# Talking to a cytochrome: a small binder on a helix and a loop

## The target and its site

Our target is a class III cytochrome c domain-containing protein from an Acidobacteriota bacterium. Proteins of this class carry hemes and move electrons.

Target sequence: MTASALLYAVFFLLWAGSPQADGKNGMEQPIAFSHKVHSRLGIECAVCHAPLAETGKLNVPKPSECTRCHQGSAPKNPELRKLAEFDREGREIPWLPIYKIPDYVEFSHDRHSREKCRICHGPVQERDVLRKESDISMKGCIACHRSRGVSIKCNLCHQISP

The binder is a minibinder of 81 residues, built mostly from helices.

Starting design: SELEEVRDELKKEFGDEEILNLLLGIIIDLGNTEDEEMVDFMIFALKMKDKVKEALSNDYDDVIKLYEENKDDVIKEYRSQ

Backbone model:
């Protein structure tokens, strides 16, 4: 009753760190990744964004894909130290989505493979920090389909189902 | 641009995908975000290619050490006319 009980309480408080200690908010990514820097080095999109067999959508890279290039044993860059921590712990990076299509909309990158990425995503290769720069709402999809003479029937994008 | 020319030469000289990937990782790990900084590293790697390949066969971090030891001399020579 006793100094030992107080030491346990202090010990628990010291270990209850906040994931918000670095001052991040809902607009900042967990790791400050720059598409511009990687693109200036001549790294192509497909090196990082490969198709997922299950969905036909492009992958968001896991930490293990980053460490194919980033193999420093003690990286001095704080962002690379964060990456190493996710990789060591086997955790996925909790990326904040910049472009998001609702689950009830059918979309496939394979069917749009003839379009340049920038049509839907903006000039990501020029950005250190991504922001939404193109309209991929239903209105945006329809506008592009109309301009190209492609179907705008509801069941093209929506499983009108059951 | 100078970056595109030097980058293409780097890819030509270090066409082994594993070696090239490690060099690209080192450029970023050093905190190089501007074209001139990237070019400086690439010129170092090209000028000292045999030592860079030898260092990479041993340890990724040995290339960083080699760069820090030699960058001023190599970059000064390249940037002089």
């Amino acid at each position: 009753m006793t100094a030992s009980a107080l030491l346990y309480a202090v010990f628990f408080l010291l270990w209850a760190g906040s994931p918000q200690a670095d001052g991040k908010n809902g607009m900042e990514q967990p790791i400050a990744f720059s598409h511009k820097v990687h693109s200036r080095l001549g790294i192509e999109c497909a090196v990082c964004h490969a198709p997922l067999a299950e969905t036909g959508k492009l992958n968001v890279p896991k930490p293990s894909e980053c460490t194919r290039c980033h193999q420093g044993s003690a990286p001095k860059n704080p962002e690379l130290r964060k990456l190493a921590e996710f990789d060591r712990e086997g955790r996925e990076i909790p990326w904040l989505p910049i472009y998001k299509i609702p689950d009830y909309v059918e979309f496939s990158h394979d069917r749009h493979s003839r379009e340049k990425c920038r049509i839907c995503h903006g000039p990501v290769q020029e950005r250190d920090v991504l922001r939404k720069e193109s309209d991929i709402s239903m209105k945006g999809c329809i506008a592009c389909h109309r301009s190209r003479g492609v179907s705008i029937k509801c069941n093209l994008c929506h499983q009108i189902s059951p | 641009s100078e970056l595109e020319e030097v980058r293409d030469e780097l890819k030509k000289e270090f066409g082994d995908e594993e070696i090239l990937n490690l060099l690209l990782g080192i450029i970023i790990d050093l905190g190089n975000t501007e074209d001139e900084e990237m070019v400086d590293f690439m010129i170092f790697a090209l000028k000292m290619k045999d030592k860079v390949k030898e260092a990479l066969s041993n340890d990724y971090d040995d290339v960083i050490k080699l760069y820090e030891e030699n960058k001023d001399d190599v970059i000064k020579e390249y940037r002089s006319q």

The site has a helical part, with Val37, His38, Arg40 and Leu41 running into Gly42 and Ile43. Beside it, Arg68 and Cys69 lead into a loop from His70 to Asn77, with Leu80 just beyond. In the starting design, helix 1 of the binder lay near Arg40 and Leu41, helix 2 crossed the middle, Asp35 on helix 3 formed a salt bridge with Arg40, and helix 4 reached the loop.

Nothing here was measured: the structures are predictions, and each verdict comes from a model's scoring of the interface, not from a binding experiment. Each mutant changed the binder only, and was compared with the best design so far, which I'll call the reference.

## Helices 1 and 2, beside Leu41 and Gln71

The first mutant was Ile19Thr/Leu22Ile, both on helix 2. It was a better predicted binder than the starting design, and became the reference. The contacts don't explain why. Thr19, like Ile19, had no steady contact with the target, and Ile22 still packed against the target's Gln71. On helix 4, Tyr60 and Asp61 even lost hydrogen bonds to the backbone of Cys69 and Ser73.

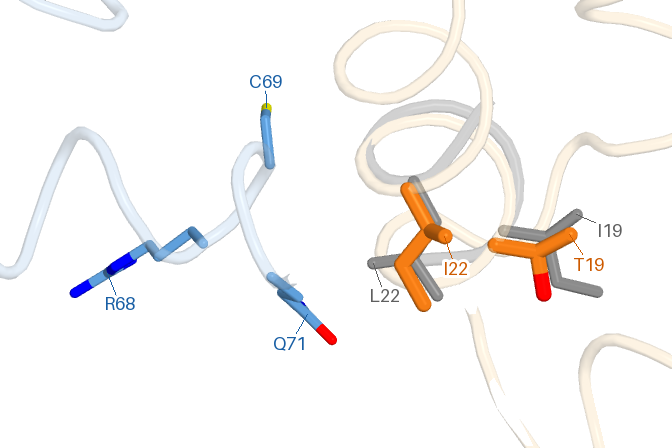
Ile19Thr/Leu22Ile near target residues Arg68, Cys69 and Gln71, with the old side chains in gray, the new in orange and the target in blue. In every panel, a dashed line is a polar contact in that particular model; the text goes by what most predictions agree on, which may be fewer bonds.

Next came Arg7His/Asn21Val/Leu24Met/Asp35Glu, spread over helices 1 to 3. These changes were expected to hurt badly, so the reference stayed. Arg7 had bonded to the backbone of the target's Arg40 and packed on Leu41 and Gly42; His7 made only slight contact with Leu41. Met24 lost Ile43, while Val21 still met Cys69. Glu35 lost the salt bridge with Arg40, though the neighboring Glu34 gained one. The shrunken contacts probably mattered together, and no single change can be blamed.

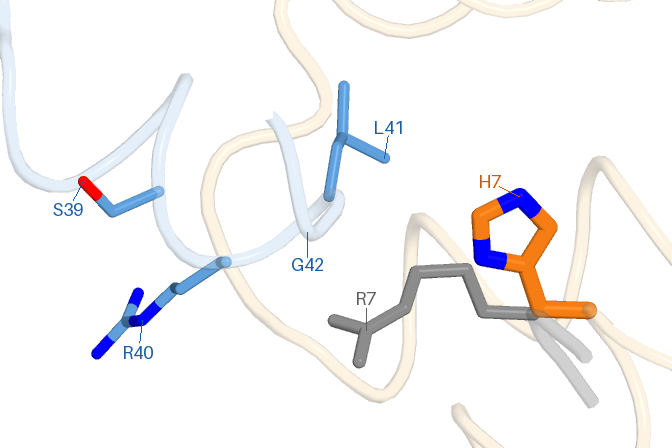
Arg7His near target residues Ser39, Arg40, Leu41 and Gly42.

## Helix 4, over Cys69 to Gly72

The next mutant, Ile22Leu/Leu24Gln/Asp59Ser/Tyr60Gln, returned position 22 to leucine and put glutamines on helices 2 and 4. A predicted gain followed, and it became the new reference. Gln24 kept the packing of Leu24 on the target's Leu41 and Ile43 and added a hydrogen bond to Leu41's backbone. Gln60 bonded to the backbone of Cys69, Gln71 and Gly72, where Tyr60 had only packed on the loop. Leu22 still packed on Gln71, and position 59 touched nothing steadily. A likely reason is that the polar, uncharged glutamines could bond to exposed backbone, though the changes came as a set.

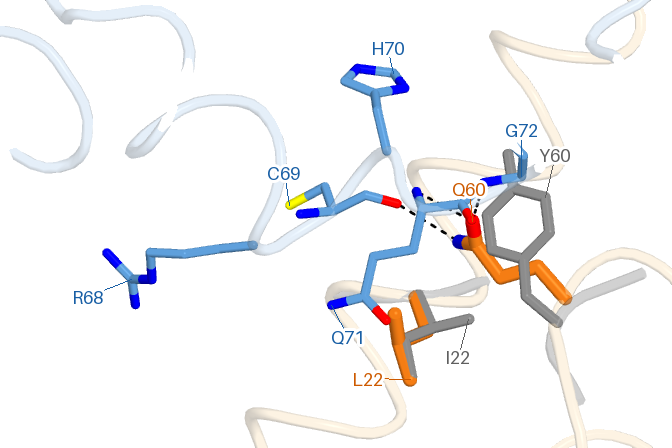
Tyr60Gln and Ile22Leu near target residues Arg68, Cys69, His70, Gln71 and Gly72, with the old binder laid onto the new pose.

Then Ile27Lys/Asp29Asn/Asp35Ala/Gln60Thr was tried. It was a far poorer predicted binder, and the model no longer placed it reliably on the target, so its new contacts can't be read. In the reference, Ile27 packed on the target's Leu41, Asp29 on Pro75 and Leu80, and Asp35 held Arg40. Putting a charged lysine where an oily side chain had packed, while removing the acid opposite Arg40, plausibly contributed.

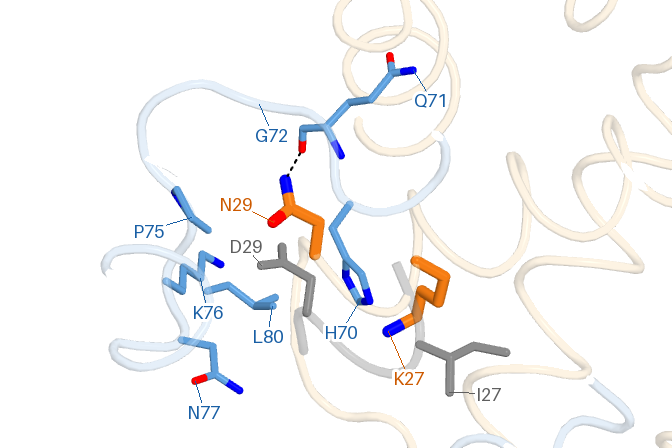
Asp29Asn and Ile27Lys near target residues His70, Gln71, Gly72, Pro75, Lys76, Asn77 and Leu80.

Asp35Glu/Gln60Tyr was a smaller set. It was predicted to bind about as well as the reference, which was kept. Glu35 preserved the salt bridge with the target's Arg40 and packed on it too. Tyr60 gave up Gln60's backbone hydrogen bonds but packed on His70, Gln71 and Gly72. Its broad ring may have made up for the lost bonds.

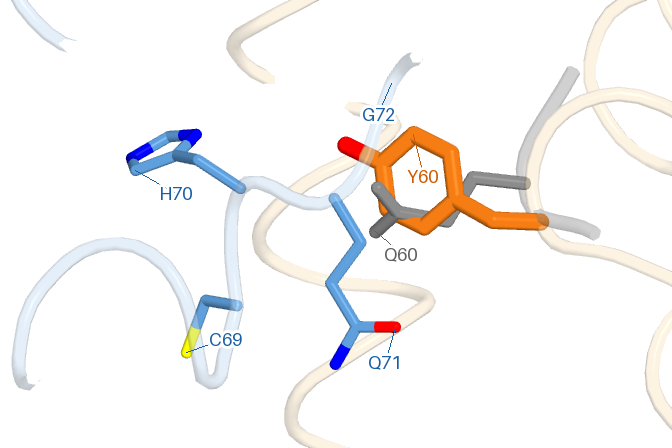
Gln60Tyr near target residues Cys69, His70, Gln71 and Gly72.

The same tyrosine came back in Asn21Asp/Gln60Tyr. Again the predicted affinity was essentially unchanged, and the reference stood. Asp21 packed on the target's Cys69 as Asn21 had. This time Tyr60 kept a hydrogen bond to Cys69's backbone while packing on His70, Gln71 and Gly72, which again suggests an aromatic ring can stand in for the glutamine.

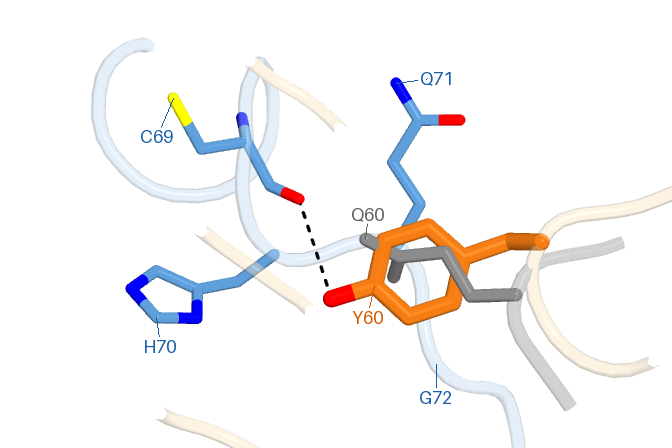
Gln60Tyr, from the mutant that also carried Asn21Asp, near target residues Cys69, His70, Gln71 and Gly72.

## The middle of helix 2, and back to helix 1

Ile28Ala/Gln60Met moved to the center of the interface. It was expected to reduce affinity greatly, and was dropped. Ile28 had packed on the target's Val37, His38, Leu41 and His70; Ala28 kept only His38. Met60 still packed on Gln71 but lost the backbone hydrogen bonds. Alanine is probably too small to fill the space isoleucine had occupied, though Met60 may share the blame.

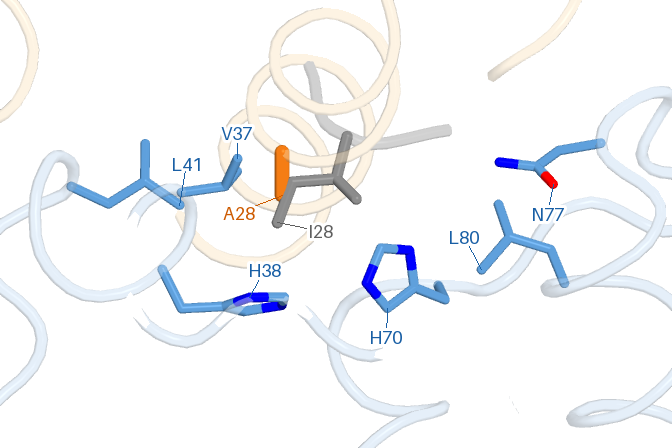
Ile28Ala near target residues Val37, His38, Leu41, His70, Asn77 and Leu80.

In Arg7Lys/Leu22Tyr, one positive charge replaced another on helix 1, and an aromatic ring came onto helix 2. This was a poorer predicted binder, and the reference held. Yet Lys7 kept the bond to Arg40's backbone, losing only its packing on the target's Gly42, and Tyr22 added Arg68 to its contact with Gln71. The contacts give no clear reason for the loss.

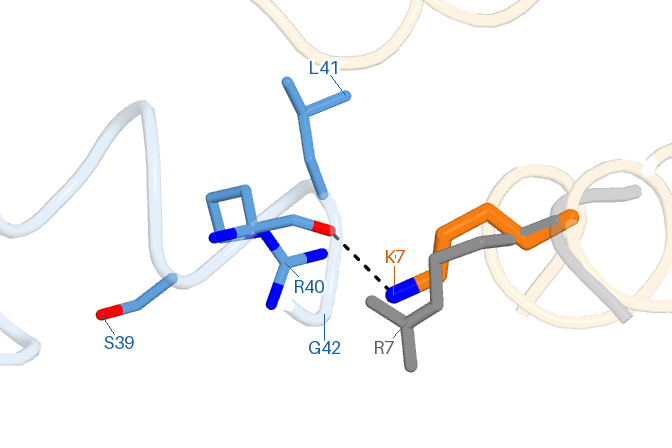
Arg7Lys near target residues Ser39, Arg40, Leu41 and Gly42.

Leu22Ile/Gln24Glu/Ile27Val/Gln60Arg came next. A large predicted loss meant it was not carried forward. Glu24 lost the hydrogen bond to Leu41's backbone and most of its contact with the target's Leu41 and Ile43. Arg60 swapped Gln60's backbone bonds for one to Ser73. Ile22 and Val27 kept their packing. The likeliest weakness was trading neutral glutamines for charged side chains, but the set doesn't separate them.

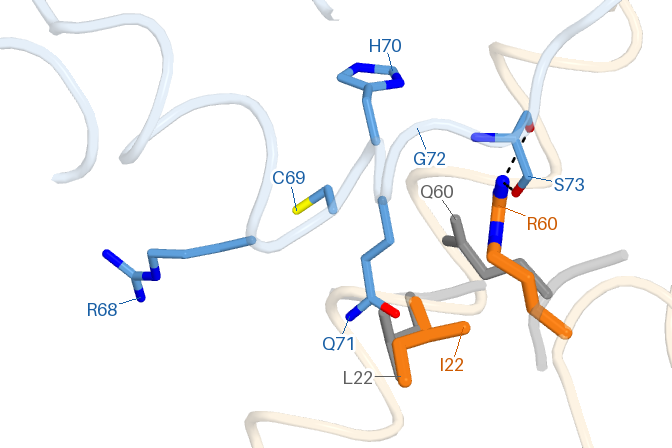
Gln60Arg and Leu22Ile near target residues Arg68, Cys69, His70, Gln71, Gly72 and Ser73.

Arg7Gln/Glu36Asp returned to helix 1, with a second change on helix 3. It was expected to enhance affinity, and became the new reference. That is a puzzle: Gln7 kept packing on the target's Leu41 but lost Arg7's hydrogen bond to Arg40's backbone and its packing on Gly42, while position 36 had no steady contact before or after. The contacts leave the gain unexplained.

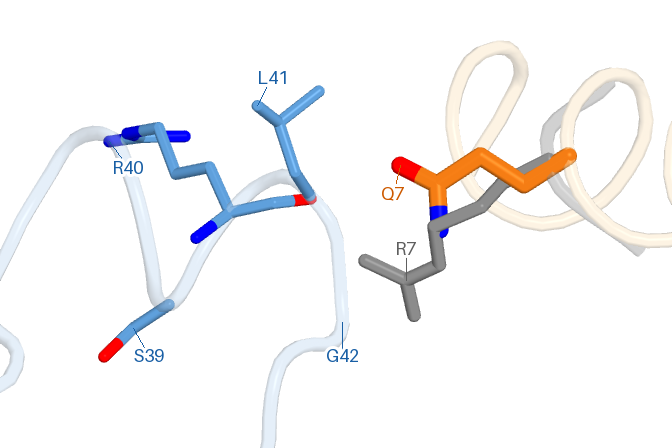
Arg7Gln near target residues Ser39, Arg40, Leu41 and Gly42.

## The edges of helices 1 and 2, from Arg40 to Asn77

Leu3Trp/Asn21Trp placed large aromatic side chains on both helices. It was a poorer predicted binder, despite new contacts. Trp21 reached the target's Val47 and Arg68 as well as Cys69, and Trp3 still packed on Arg40. Elsewhere, Asp29 exchanged its hydrogen bonds to the backbone of Lys76 and Asn77 for one to His70. The added bulk may have disturbed that arrangement. The reference was unchanged.

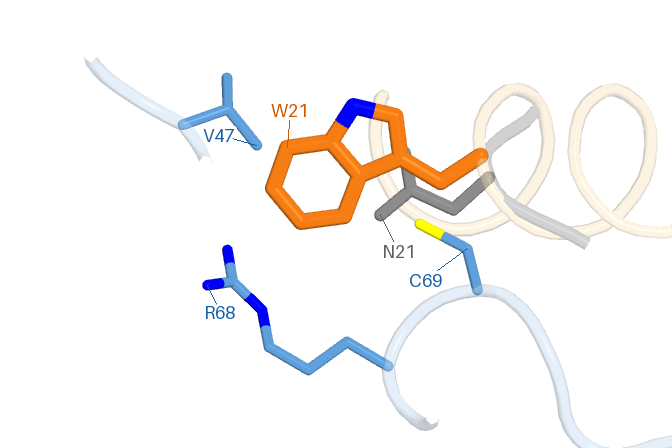
Asn21Trp near target residues Val47, Arg68 and Cys69.

Asp29Pro/Glu68Pro put prolines into helices 2 and 4. The change was expected to hurt, and the reference stayed. Pro29 lost Asp29's bonds to the backbone of Lys76 and Asn77 and its packing on Pro75, keeping only Leu80. Pro68 lost the salt bridge with the target's Lys76. Proline commonly disrupts helices and carries no charge, so it probably suited neither position.

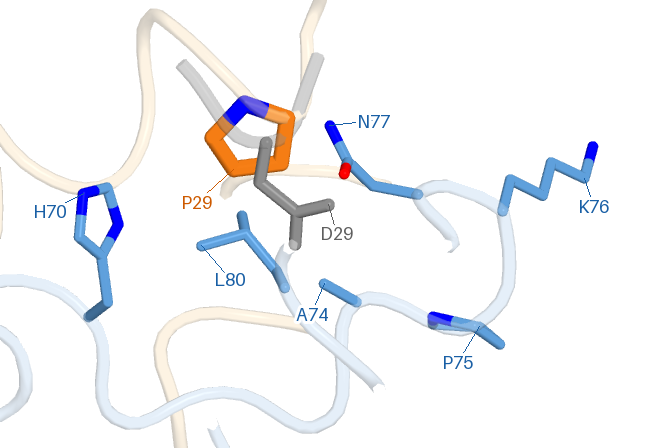
Asp29Pro near target residues His70, Ala74, Pro75, Lys76, Asn77 and Leu80.

Gly25Trp/Ile28Met followed, on helix 2. It was a far poorer predicted binder, with no dependable placement on the target. Gly25 had sat close to Cys69 and His70 with only slight contact, and Ile28 had packed on Val37, His38, Leu41 and His70. A tryptophan in place of glycine may simply have been too large there, though Met28 can't be cleared.

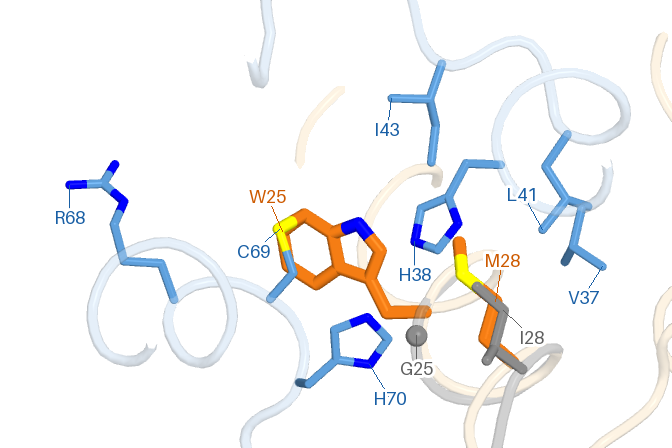
Ile28Met and Gly25Trp near target residues Val37, His38, Leu41, Ile43, Arg68, Cys69 and His70.

Leu3Gln/Gln7Val then changed helix 1 alone. It was a predicted loss, and the reference remained. Locally little seemed wrong: Gln3 packed on the target's Arg40 and bonded to its backbone, and Val7 still packed on Leu41. But Asp29 again traded its bonds to the backbone of Lys76 and Asn77 for one to His70, which may be part of the cost.

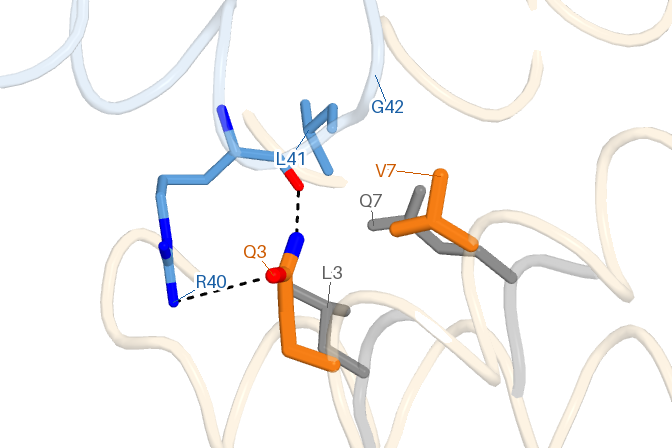
Gln7Val and Leu3Gln near target residues Arg40, Leu41 and Gly42.

## Helix 4, over Ser73 to Lys76

Gln7Met/Asn21Thr/Ile64Arg/Glu68Gln reached from helix 1 to the far end of helix 4. It was expected to reduce affinity, so it was set aside. Met7 and Thr21 kept their packing on the target's Leu41 and Cys69. Arg64 bonded to Ala74's backbone but lost Ile64's packing on Lys76, and neutral Gln68 lost the salt bridge with Lys76. Losing that charge pairing is a plausible part of the reason.

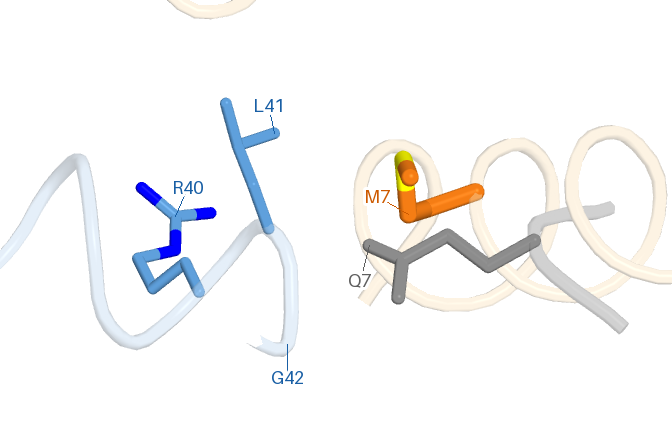
Gln7Met near target residues Arg40, Leu41 and Gly42.

Leu3Arg/Met38Leu/Asp61Glu/Ile64Ser was next. It was a much poorer predicted binder, and the whole binder shifted on the target. Arg3 and Leu38 held only weakly to the helical part of the site, and Ser64 lost Lys76. Glu61 kept a bond to Ser73's backbone but lost Asp61's bonds to Ser73's side chain and Ala74's backbone. With the pose moved, no one change can be held responsible.

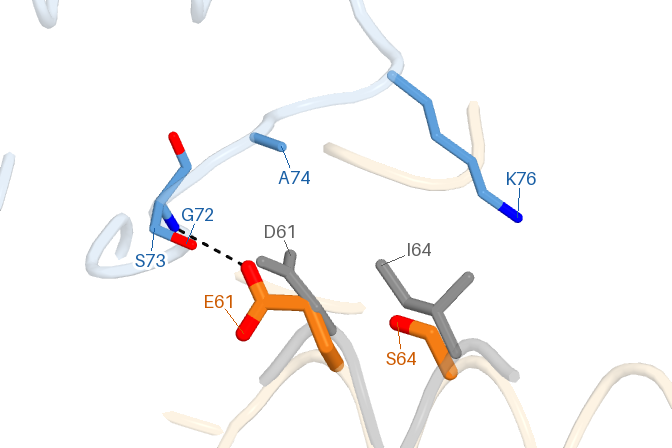
Asp61Glu and Ile64Ser near target residues Gly72, Ser73, Ala74 and Lys76.

Last came Leu3Arg/Ile27Asn/Asp61Arg/Glu68Arg. A severe predicted loss left the reference in place. Arg3 bonded to Arg40's backbone but brought like charge close to that arginine. Arg61 lost Asp61's bonds to Ser73 and Ala74, and Arg68 lost the salt bridge with Lys76. Asn27 still packed on Leu41. Added positive charge near a positive site probably worked against binding.

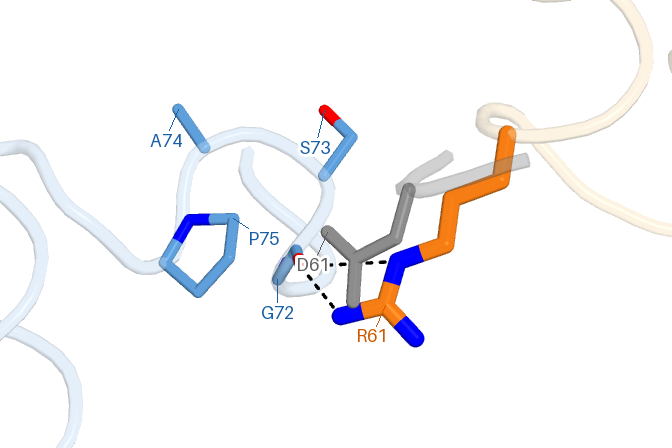
Asp61Arg near target residues Gly72, Ser73, Ala74 and Pro75.

The best design overall was therefore the Arg7Gln/Glu36Asp mutant, built on the earlier gains and predicted to be a far better binder than the starting design.

Final design: SELEEVQDELKKEFGDEETLNLLQGIIIDLGNTEDDEMVDFMIFALKMKDKVKEALSNSQDDVIKLYEENKDDVIKEYRSQ

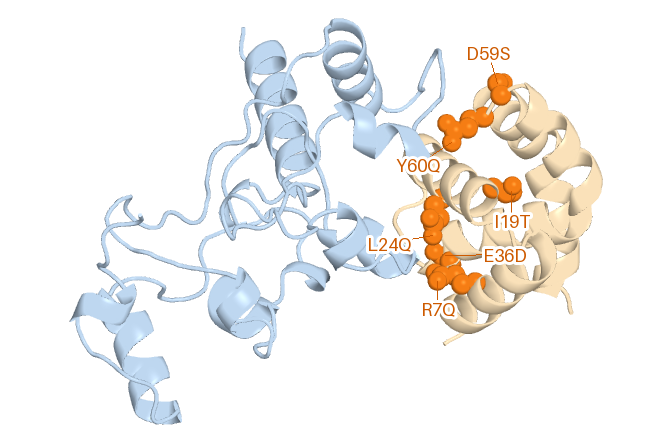
The whole final complex, with the target in pale blue, the binder in pale orange and the side chains that differ from the start as orange spheres.

## What this target wants from a binder

Every mutant combined changes, so these lessons are what the predictions favor, not proof about single residues.

Against Val37, His38, Leu41 and His70, they favor a branched, oily side chain at 28; alanine and methionine both appeared in large losses. Isoleucine at 27 is the safe choice over Leu41, and leucine at 3 beside Arg40. At 7, glutamine did best, for reasons the contacts don't show.

At 24, a neutral glutamine can both pack and bond to Leu41's backbone; glutamate came with a large loss. At 60, glutamine or tyrosine suits the loop, while threonine, methionine and arginine all came in poorer sets.

Acids matter where the target is positive: aspartate or glutamate at 35 for Arg40, and glutamate at 68 for Lys76. Aspartate is favored at 29 and 61, where it bonds to the loop.

Avoid proline at 29 and 68, bulk at 25, and extra positive charge near Arg40 and Lys76. And don't judge by contact alone: tryptophan at 21 touched more of the target, yet its mutant was predicted to bind less well.